# Editing a minibinder against Hcp

The target is Hcp, the type VI secretion system tube protein from Pseudomonadota.

Target sequence: MAVDAYLQIEGIKGESQDSAHKDWIECLNVHFGIDQPRSPVTSTSGGHTSARADFDDVIVAKLADLSTPLLLQHCAMGKTIPKAKFEFFRADSNGERVRYFEMNLEHVLIGSIKPGLSATGGMQEHFQLKFARMTWKYSQQKISGGAGGSTAGGWDLSANKVVA

Starting binder: SDIQEEYRRFLRRMEREFERALRRFRRRMRRENGGGPSAEDERRFLQDFQEKYARDEAEWLRDWMRRNQ

The two are predicted to dock like this:
Amino acid sequence: MAVDAYLQIEGIKGESQDSAHKDWIECLNVHFGIDQPRSPVTSTSGGHTSARADFDDVIVAKLADLSTPLLLQHCAMGKTIPKAKFEFFRADSNGERVRYFEMNLEHVLIGSIKPGLSATGGMQEHFQLKFARMTWKYSQQKISGGAGGSTAGGWDLSANKVVA
Amino acid sequence: SDIQEEYRRFLRRMEREFERALRRFRRRMRRENGGGPSAEDERRFLQDFQEKYARDEAEWLRDWMRRNQ
Repeated sequence: MAVDAYLQIEGIKGESQDSAHKDWIECLNVHFGIDQPRSPVTSTSGGHTSARADFDDVIVAKLADLSTPLLLQHCAMGKTIPKAKFEFFRADSNGERVRYFEMNLEHVLIGSIKPGLSATGGMQEHFQLKFARMTWKYSQQKISGGAGGSTAGGWDLSANKVVA
Repeated sequence: SDIQEEYRRFLRRMEREFERALRRFRRRMRRENGGGPSAEDERRFLQDFQEKYARDEAEWLRDWMRRNQ
């Protein structure tokens, strides 16, 4: 089965054998989201206020592998990781695997890691990535295949501002 | 690293324990039900084993860190 998401965490190797993602972590699922919560009340104590965008932690599902003990250790120690990167793939119109989405996280923490068992799926786990900054890039596929245009964006949660 | 080699041994042990526990669970359900486990019985079994695995893994990590500090 083709891998649709790869994760590189600085200092933590996985088991990918893909030539472009050697030693990356192969993900079974990646869940992330951004909510713009409704502002409950405008402060009257001064200053202009705005609701902060609410970024969910990134949740990764994977098979237990060589990265697992290092993830456990980082989580237990509360050790900060400078960078993590996801690359997401899908088939284009020619059946070629192309990267259509990238996500970069900075100032990362492992928030939790928990086993997830199935009778047929083997020993799996889910873990959380907390972060201070996220940037992303979406790449459009042309109907004939190959790259189209792209868009990018990001957010710095420590400064509550948009980054490019 | 040493932590990765030791973790692999821990993981293999947990896999064997899971397989044995699953076989015992399925045998018991056949005897008691005649037709095997219900979906609810399987979910409860998996949840119970997942909790055990989480406890054993946390203990394993604490022990490793104590020995290697």

All structures and binding changes here are computed predictions, not measurements.

## Trial 1: phenylalanine 49 to leucine, glutamate 57 to alanine

What do smaller side chains do in the binder's second helix?

Prediction: The modelled interaction gets much weaker. In the starting design, our first template, Phe49 rests on the target's Leu117 and Glu57 on its Leu72. The variant has no reliable pose. Trimming may leave these leucines poorly covered, but neither edit can be singled out.

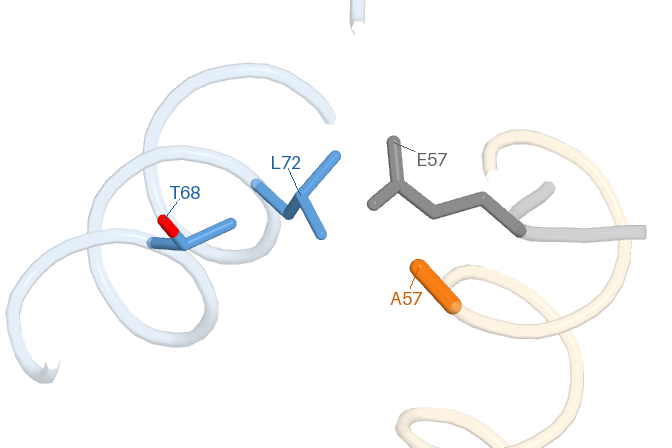
Glutamate 57 to alanine near target Thr68 and Leu72, with the old side chain gray, the new one orange and target residues blue. The close-ups each come from a single predicted structure, whose polar contacts are dashed; the text counts only contacts that most of the models share.

## Trial 2: leucine 46 to arginine, leucine 61 to isoleucine

How does a new charge fare alongside a reshaped leucine?

Prediction: The variant is predicted to bind worse. Leu46 only grazes the target, whereas Arg46 lies against target Leu117 and hydrogen-bonds to the Ser118 backbone. Ile61 keeps target Leu72 and adds Gln73. However, the binder's Phe18 loses target Met123, and its Phe49 and Tyr53 lose Leu117, which may outweigh those additions.

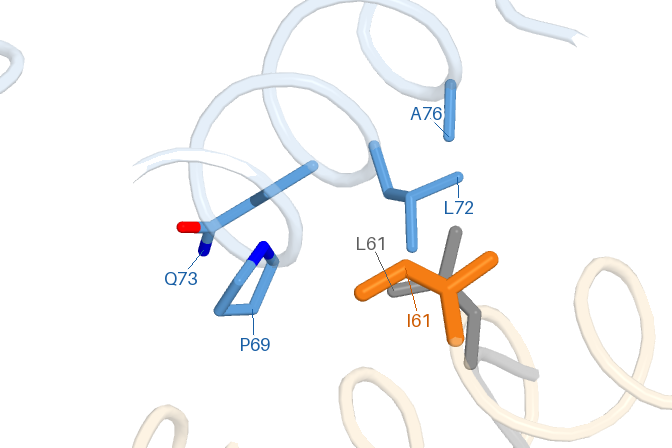
Leucine 61 to isoleucine, with target Leu72, Gln73 and Ala76.

## Trial 3: tyrosine 7 to tryptophan

Does a larger ring in the first helix matter?

Prediction: Modelled binding is about the same. Tryptophan covers the target's Thr68, Pro69 and Leu72 just as tyrosine does, suggesting that either flat ring suits this largely nonpolar patch. The template keeps Tyr7.

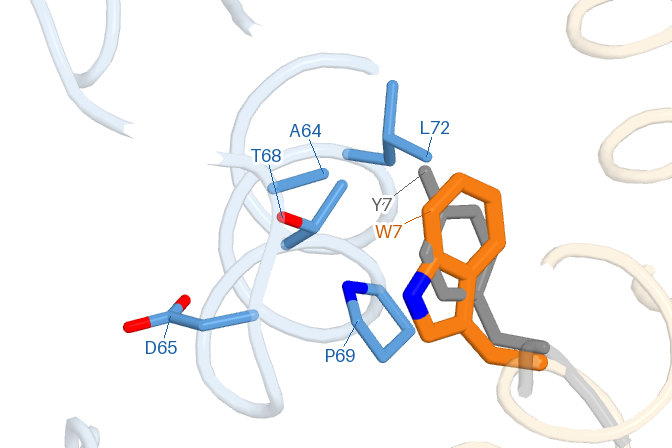
Tyrosine 7 to tryptophan, with target Thr68, Pro69 and Leu72.

## Trial 4: glutamate 57 to glutamine

What follows when an acid becomes an amide?

Prediction: The modelled interaction gets stronger. Gln57 keeps glutamate's contact with target Leu72 and also reaches Pro115. Elsewhere, the binder's Leu46 settles on target Ala119 and its Trp64 on Gln73, while its Tyr53 loses Leu117. A neutral side chain of similar shape is probably easier to bury between leucine and proline. Gln57 joins the template.

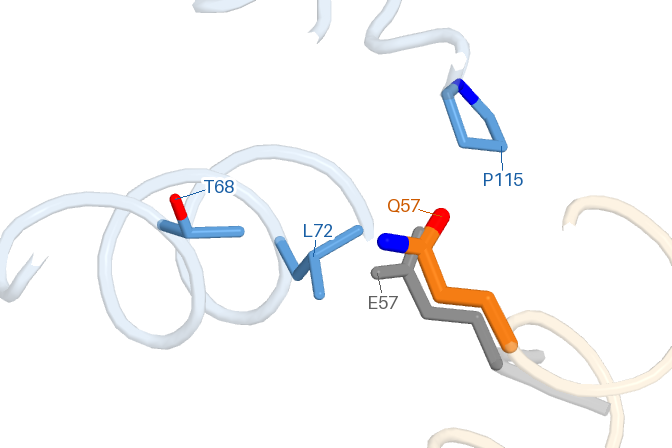
Glutamate 57 to glutamine, with target Leu72 and Pro115.

## Trial 5: glutamine 4 to methionine

Can a nonpolar chain replace this amide in the first helix?

Prediction: The result is a large predicted loss. Gln4 hydrogen-bonds to the backbone of target Leu66 and touches Pro69 and Leu70. With methionine, the model cannot place the binder confidently. Its side chain is similar in length but a poor hydrogen-bond partner, so that bond may be an important anchor.

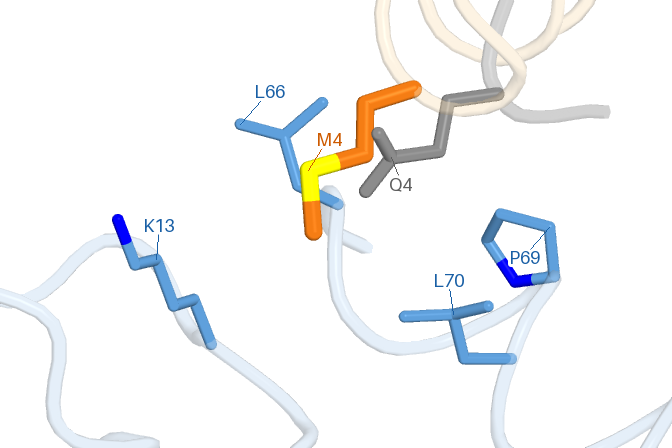
Glutamine 4 to methionine, with target Leu66, Pro69 and Leu70.

## Trial 6: glutamine 50 to serine

What about a shorter polar residue in the second helix?

Prediction: Predicted binding barely moves. Gln50 lies against the target's Gly116 and Leu117 and hydrogen-bonds to the Leu117 backbone. Serine gives up the packing but keeps the bond, hinting that the packing is dispensable. Gln50 stays.

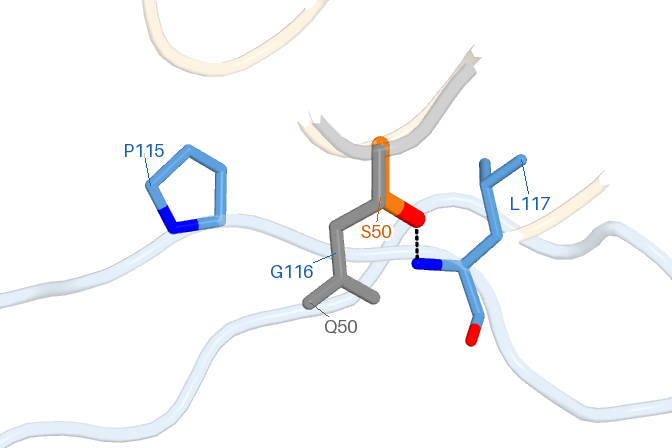
Glutamine 50 to serine, with target Gly116 and Leu117.

## Trial 7: glutamine 57 to histidine

How does a polar ring compare with the amide?

Prediction: This is a much poorer predicted binder. His57 still touches target Leu72 and Pro115, and the binder's Arg8 gains target Leu66. Yet the binder's Tyr7, Phe18 and Leu46 lose target Leu72, Leu117 and Ala119, respectively. The rigid ring may shift how both helices sit.

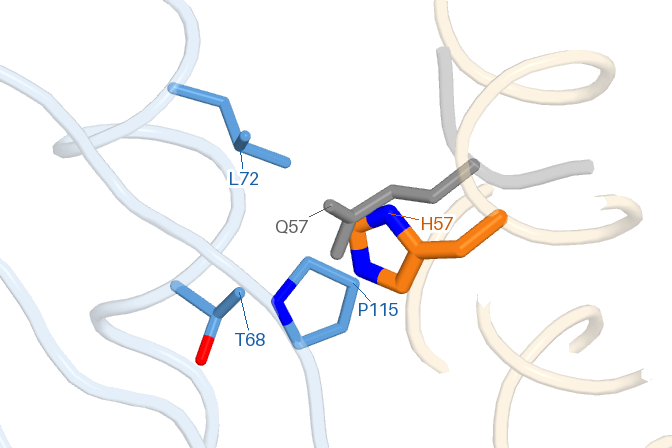
Glutamine 57 to histidine, with target Leu72 and Pro115.

## Trial 8: tyrosine 7 to methionine, alanine 54 to valine

What happens with an aliphatic replacement in each helix?

Prediction: The predicted effect is strongly negative. In the template, Tyr7 covers the target's Thr68, Pro69 and Leu72, and Ala54 sits against its Pro115. No dependable pose emerges for the variant. Losing the ring, crowding the proline with valine, or both could be responsible.

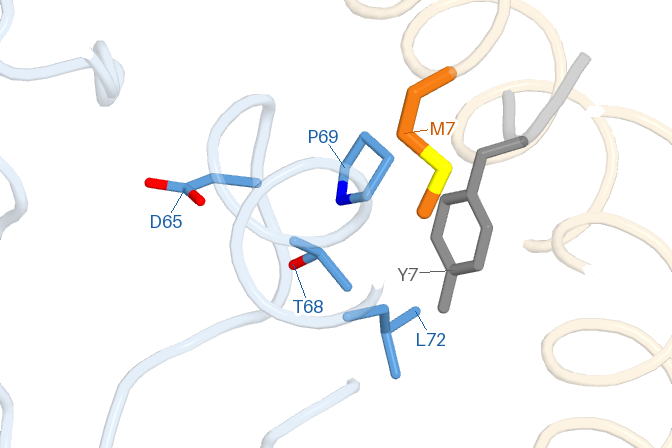
Tyrosine 7 to methionine, with target Thr68, Pro69 and Leu72.

## Trial 9: tyrosine 53 to lysine

Can a flexible, charged chain stand in for this ring?

Prediction: The design is predicted to bind far worse. Tyr53 spans the target's Pro115 and Met123, and with lysine the binder's placement becomes uncertain. A narrow chain with a charged tip is probably a poor substitute for a broad ring on these nonpolar residues.

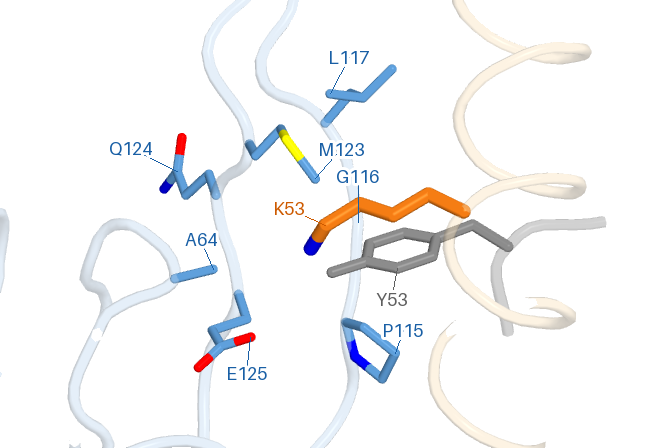
Tyrosine 53 to lysine, with target Pro115, Leu117 and Met123.

## Trial 10: glutamate 15 to leucine, leucine 46 to tryptophan

What does more hydrophobic surface on both helices do?

Prediction: It brings a large predicted loss. Leu15 touches target Met123 as glutamate does, Trp46 adds target Leu117 to Ala119, and the binder's Trp60 picks up Pro69. Meanwhile, the binder's Gln50 loses its hydrogen bond to the Leu117 backbone, its Tyr7 leaves Leu72, and its Gln57 leaves Pro115. Together, the edits seem to displace more useful contacts than they supply.

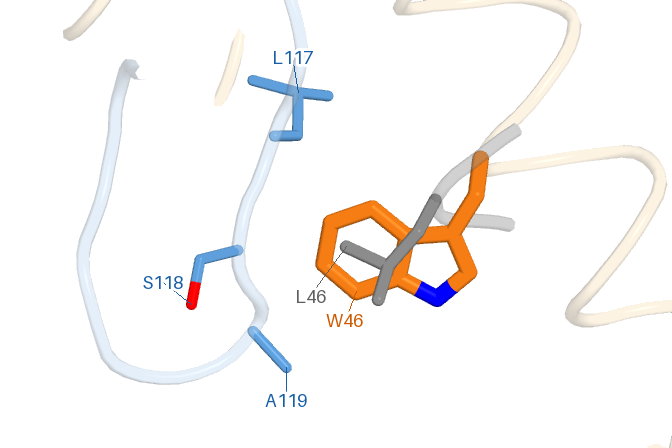
Leucine 46 to tryptophan, with target Leu117, Ser118 and Ala119.

## Trial 11: isoleucine 3 to phenylalanine

How does a ring fare near the binder's N-terminus?

Prediction: The modelled interaction gets far weaker. Ile3 nestles against the target's Pro69 and Gln73, while the phenylalanine variant finds no convincing pose. Both residues are hydrophobic, so the longer, rigid shape is the likelier problem.

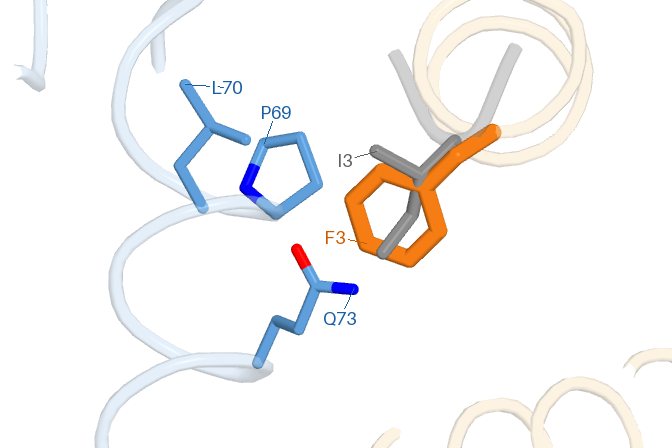
Isoleucine 3 to phenylalanine, laid onto the template's pose, with target Pro69, Leu70 and Gln73.

## Trial 12: glutamine 57 to methionine

Does this position need to be polar?

Prediction: Methionine makes a much poorer predicted binder. It touches target Leu72 and Pro115 just as glutamine does, and the only contact lost is between the binder's Leu46 and target Ala119. The contacts do not explain so large a drop.

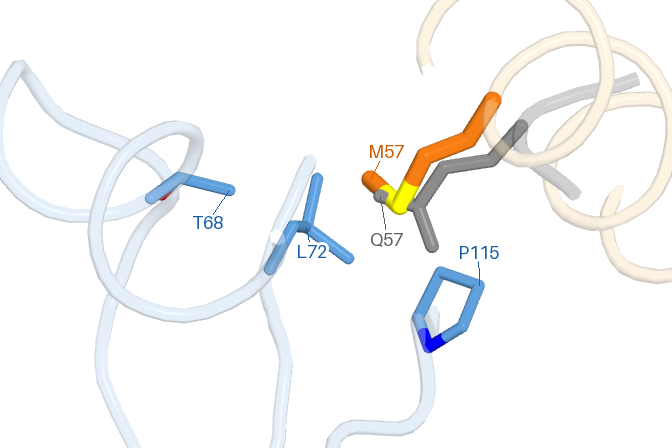
Glutamine 57 to methionine, with target Leu72 and Pro115.

## Trial 13: tyrosine 7 to arginine

Can arginine's flat, charged group play the part of a ring?

Prediction: The predicted effect is large and negative. Tyrosine's fit over the target's Thr68, Pro69 and Leu72 gives way to an unresolved pose. Since tryptophan is tolerated here, the patch seems to prefer an uncharged aromatic face.

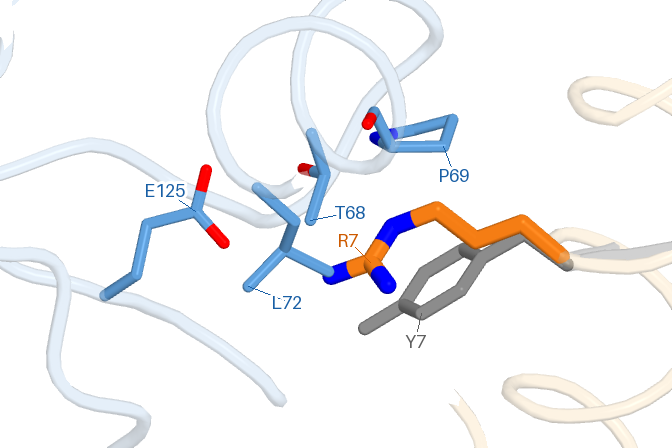
Tyrosine 7 to arginine, laid onto the template's pose, with target Thr68, Pro69 and Leu72.

## Trial 14: tyrosine 7 to tryptophan, leucine 22 to glutamate

What comes of pairing tryptophan with an acid further along the first helix?

Prediction: The pair gives a predicted gain. Trp7 keeps target Thr68 and Pro69, leaves Leu72, and hydrogen-bonds to the Asp65 backbone. Neither leucine nor glutamate at binder position 22 contacts the target consistently. The binder's Gln4 loses target Pro69, and its Ala54 loses Pro115.

The new bond may help, but tryptophan alone makes no clear difference on the starting template, so neither edit can take the credit. Both enter the template.

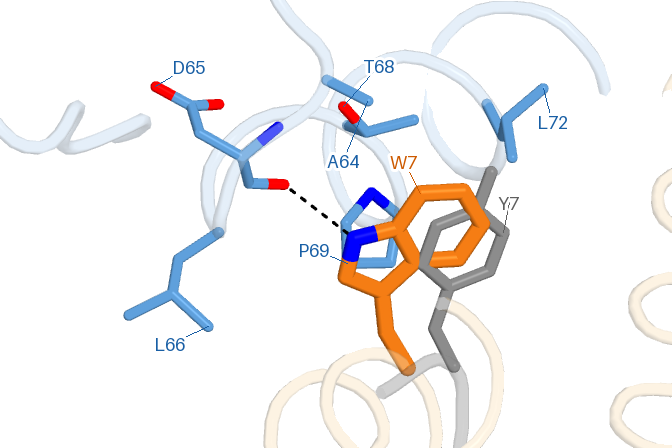
Tyrosine 7 to tryptophan, with target Asp65, Thr68 and Pro69.

## Trial 15: tyrosine 53 to valine

Is a small hydrophobic residue enough here?

Prediction: The variant is predicted to bind much worse and has no trustworthy pose. Valine is probably too short to bridge the target's Pro115 and Met123 as tyrosine does. Taken with the lysine result, this points to a need for a broad ring.

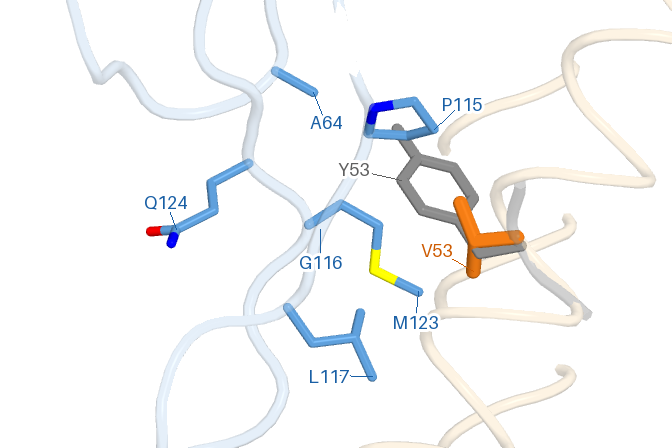
Tyrosine 53 to valine, laid onto the template's pose, with target Pro115 and Met123.

## Trial 16: tryptophan 7 to valine, glutamine 50 to isoleucine

How do branched, nonpolar residues fare at these positions?

Prediction: The modelled interaction gets much weaker. Trp7 and Gln50 hydrogen-bond to the target's backbone at Asp65 and Leu117, respectively, and the model cannot settle on a pose without them. Neither new side chain can form such a bond, and valine offers less cover for target Thr68 and Pro69. The edits' separate effects are unknown.

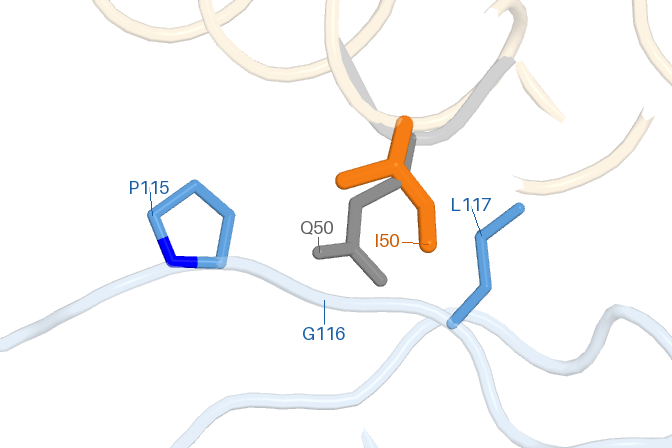
Glutamine 50 to isoleucine, laid onto the template's pose, with target Gly116 and Leu117.

## Trial 17: glutamine 50 to serine

How does serine behave now that the template carries Trp7 and Glu22?

Prediction: The predicted effect is roughly neutral. Serine again gives up glutamine's packing on target Gly116 and Leu117 while preserving the hydrogen bond to the Leu117 backbone. The template retains Gln50.

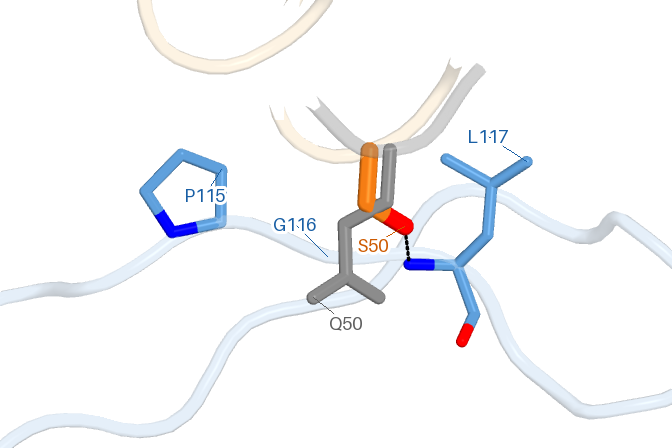
Glutamine 50 to serine, with target Pro115, Gly116 and Leu117.

## Trial 18: phenylalanine 18 to tyrosine

What does adding a hydroxyl to this first-helix ring do?

Prediction: Modelled binding is essentially unchanged. Either ring rests on the target's Leu117 and Gly121, and the hydroxyl finds no hydrogen-bond partner on the target. Phe18 remains.

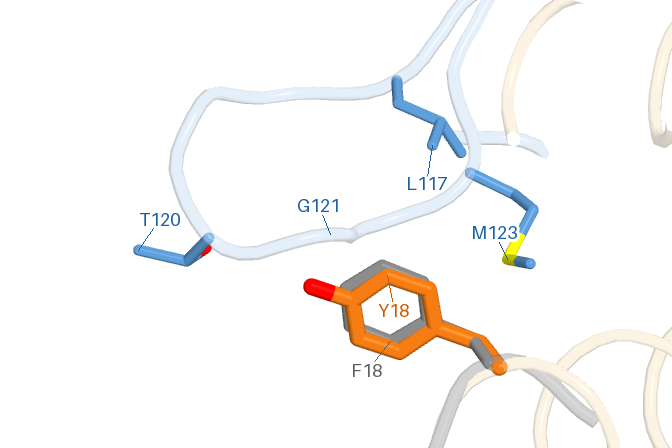
Phenylalanine 18 to tyrosine, with target Leu117 and Gly121.

## Trial 19: leucine 61 to phenylalanine

How does a ring fare late in the second helix?

Prediction: This is a better predicted binder. Leu61 touches only target Leu72, while Phe61 also reaches Gln73 and Ala76. The broader ring probably covers this face of the target's helix more fully, helped by the room that small Ala76 leaves. Phe61 joins the template.

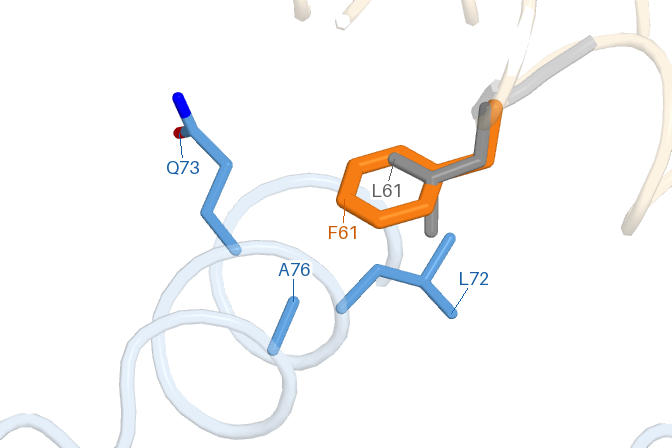
Leucine 61 to phenylalanine, with target Leu72, Gln73 and Ala76.

## The resulting design

The best design carries tyrosine 7 to tryptophan, leucine 22 to glutamate, glutamate 57 to glutamine and leucine 61 to phenylalanine. It is predicted to bind far better than the start, with a confidently modelled interface.

Final binder: SDIQEEWRRFLRRMEREFERAERRFRRRMRRENGGGPSAEDERRFLQDFQEKYARDQAEWFRDWMRRNQ

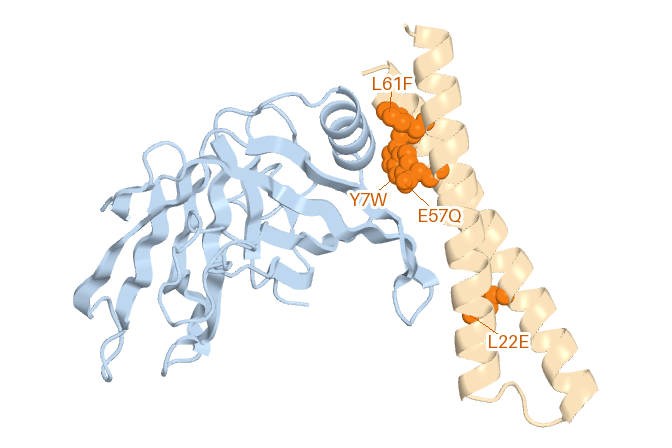
The whole final complex, with the target pale blue, the binder pale orange and side chains that differ from the start as orange spheres.

## What Hcp wants from a binder

The predictions favor shape-matched packing on the target's helix from Thr68 to Ala76 and on its stretch from Pro115 to Met123. On the helix, they favor compact isoleucine at binder position 3, tyrosine or tryptophan at 7, and phenylalanine at 61, with Trp64 also touching target Gln73. On the other stretch, they favor tyrosine at 53 and accept phenylalanine or tyrosine at 18, supported by the binder's Leu11, Leu46 and Phe49. At binder position 57, between these surfaces, glutamine outperforms glutamate, histidine and methionine.

The favored design also hydrogen-bonds to the target's backbone: Gln4 to Leu66, Trp7 to Asp65 and Gln50 to Leu117, where serine serves about as well.

The predictions argue against replacing the rings at binder positions 7 and 53 with charged or aliphatic chains, putting a ring at 3, or removing the amide at 4. Both variants with a larger residue at 46 also lose ground, though each carries another edit. New contacts are most promising when the rest of the interface stays largely in place.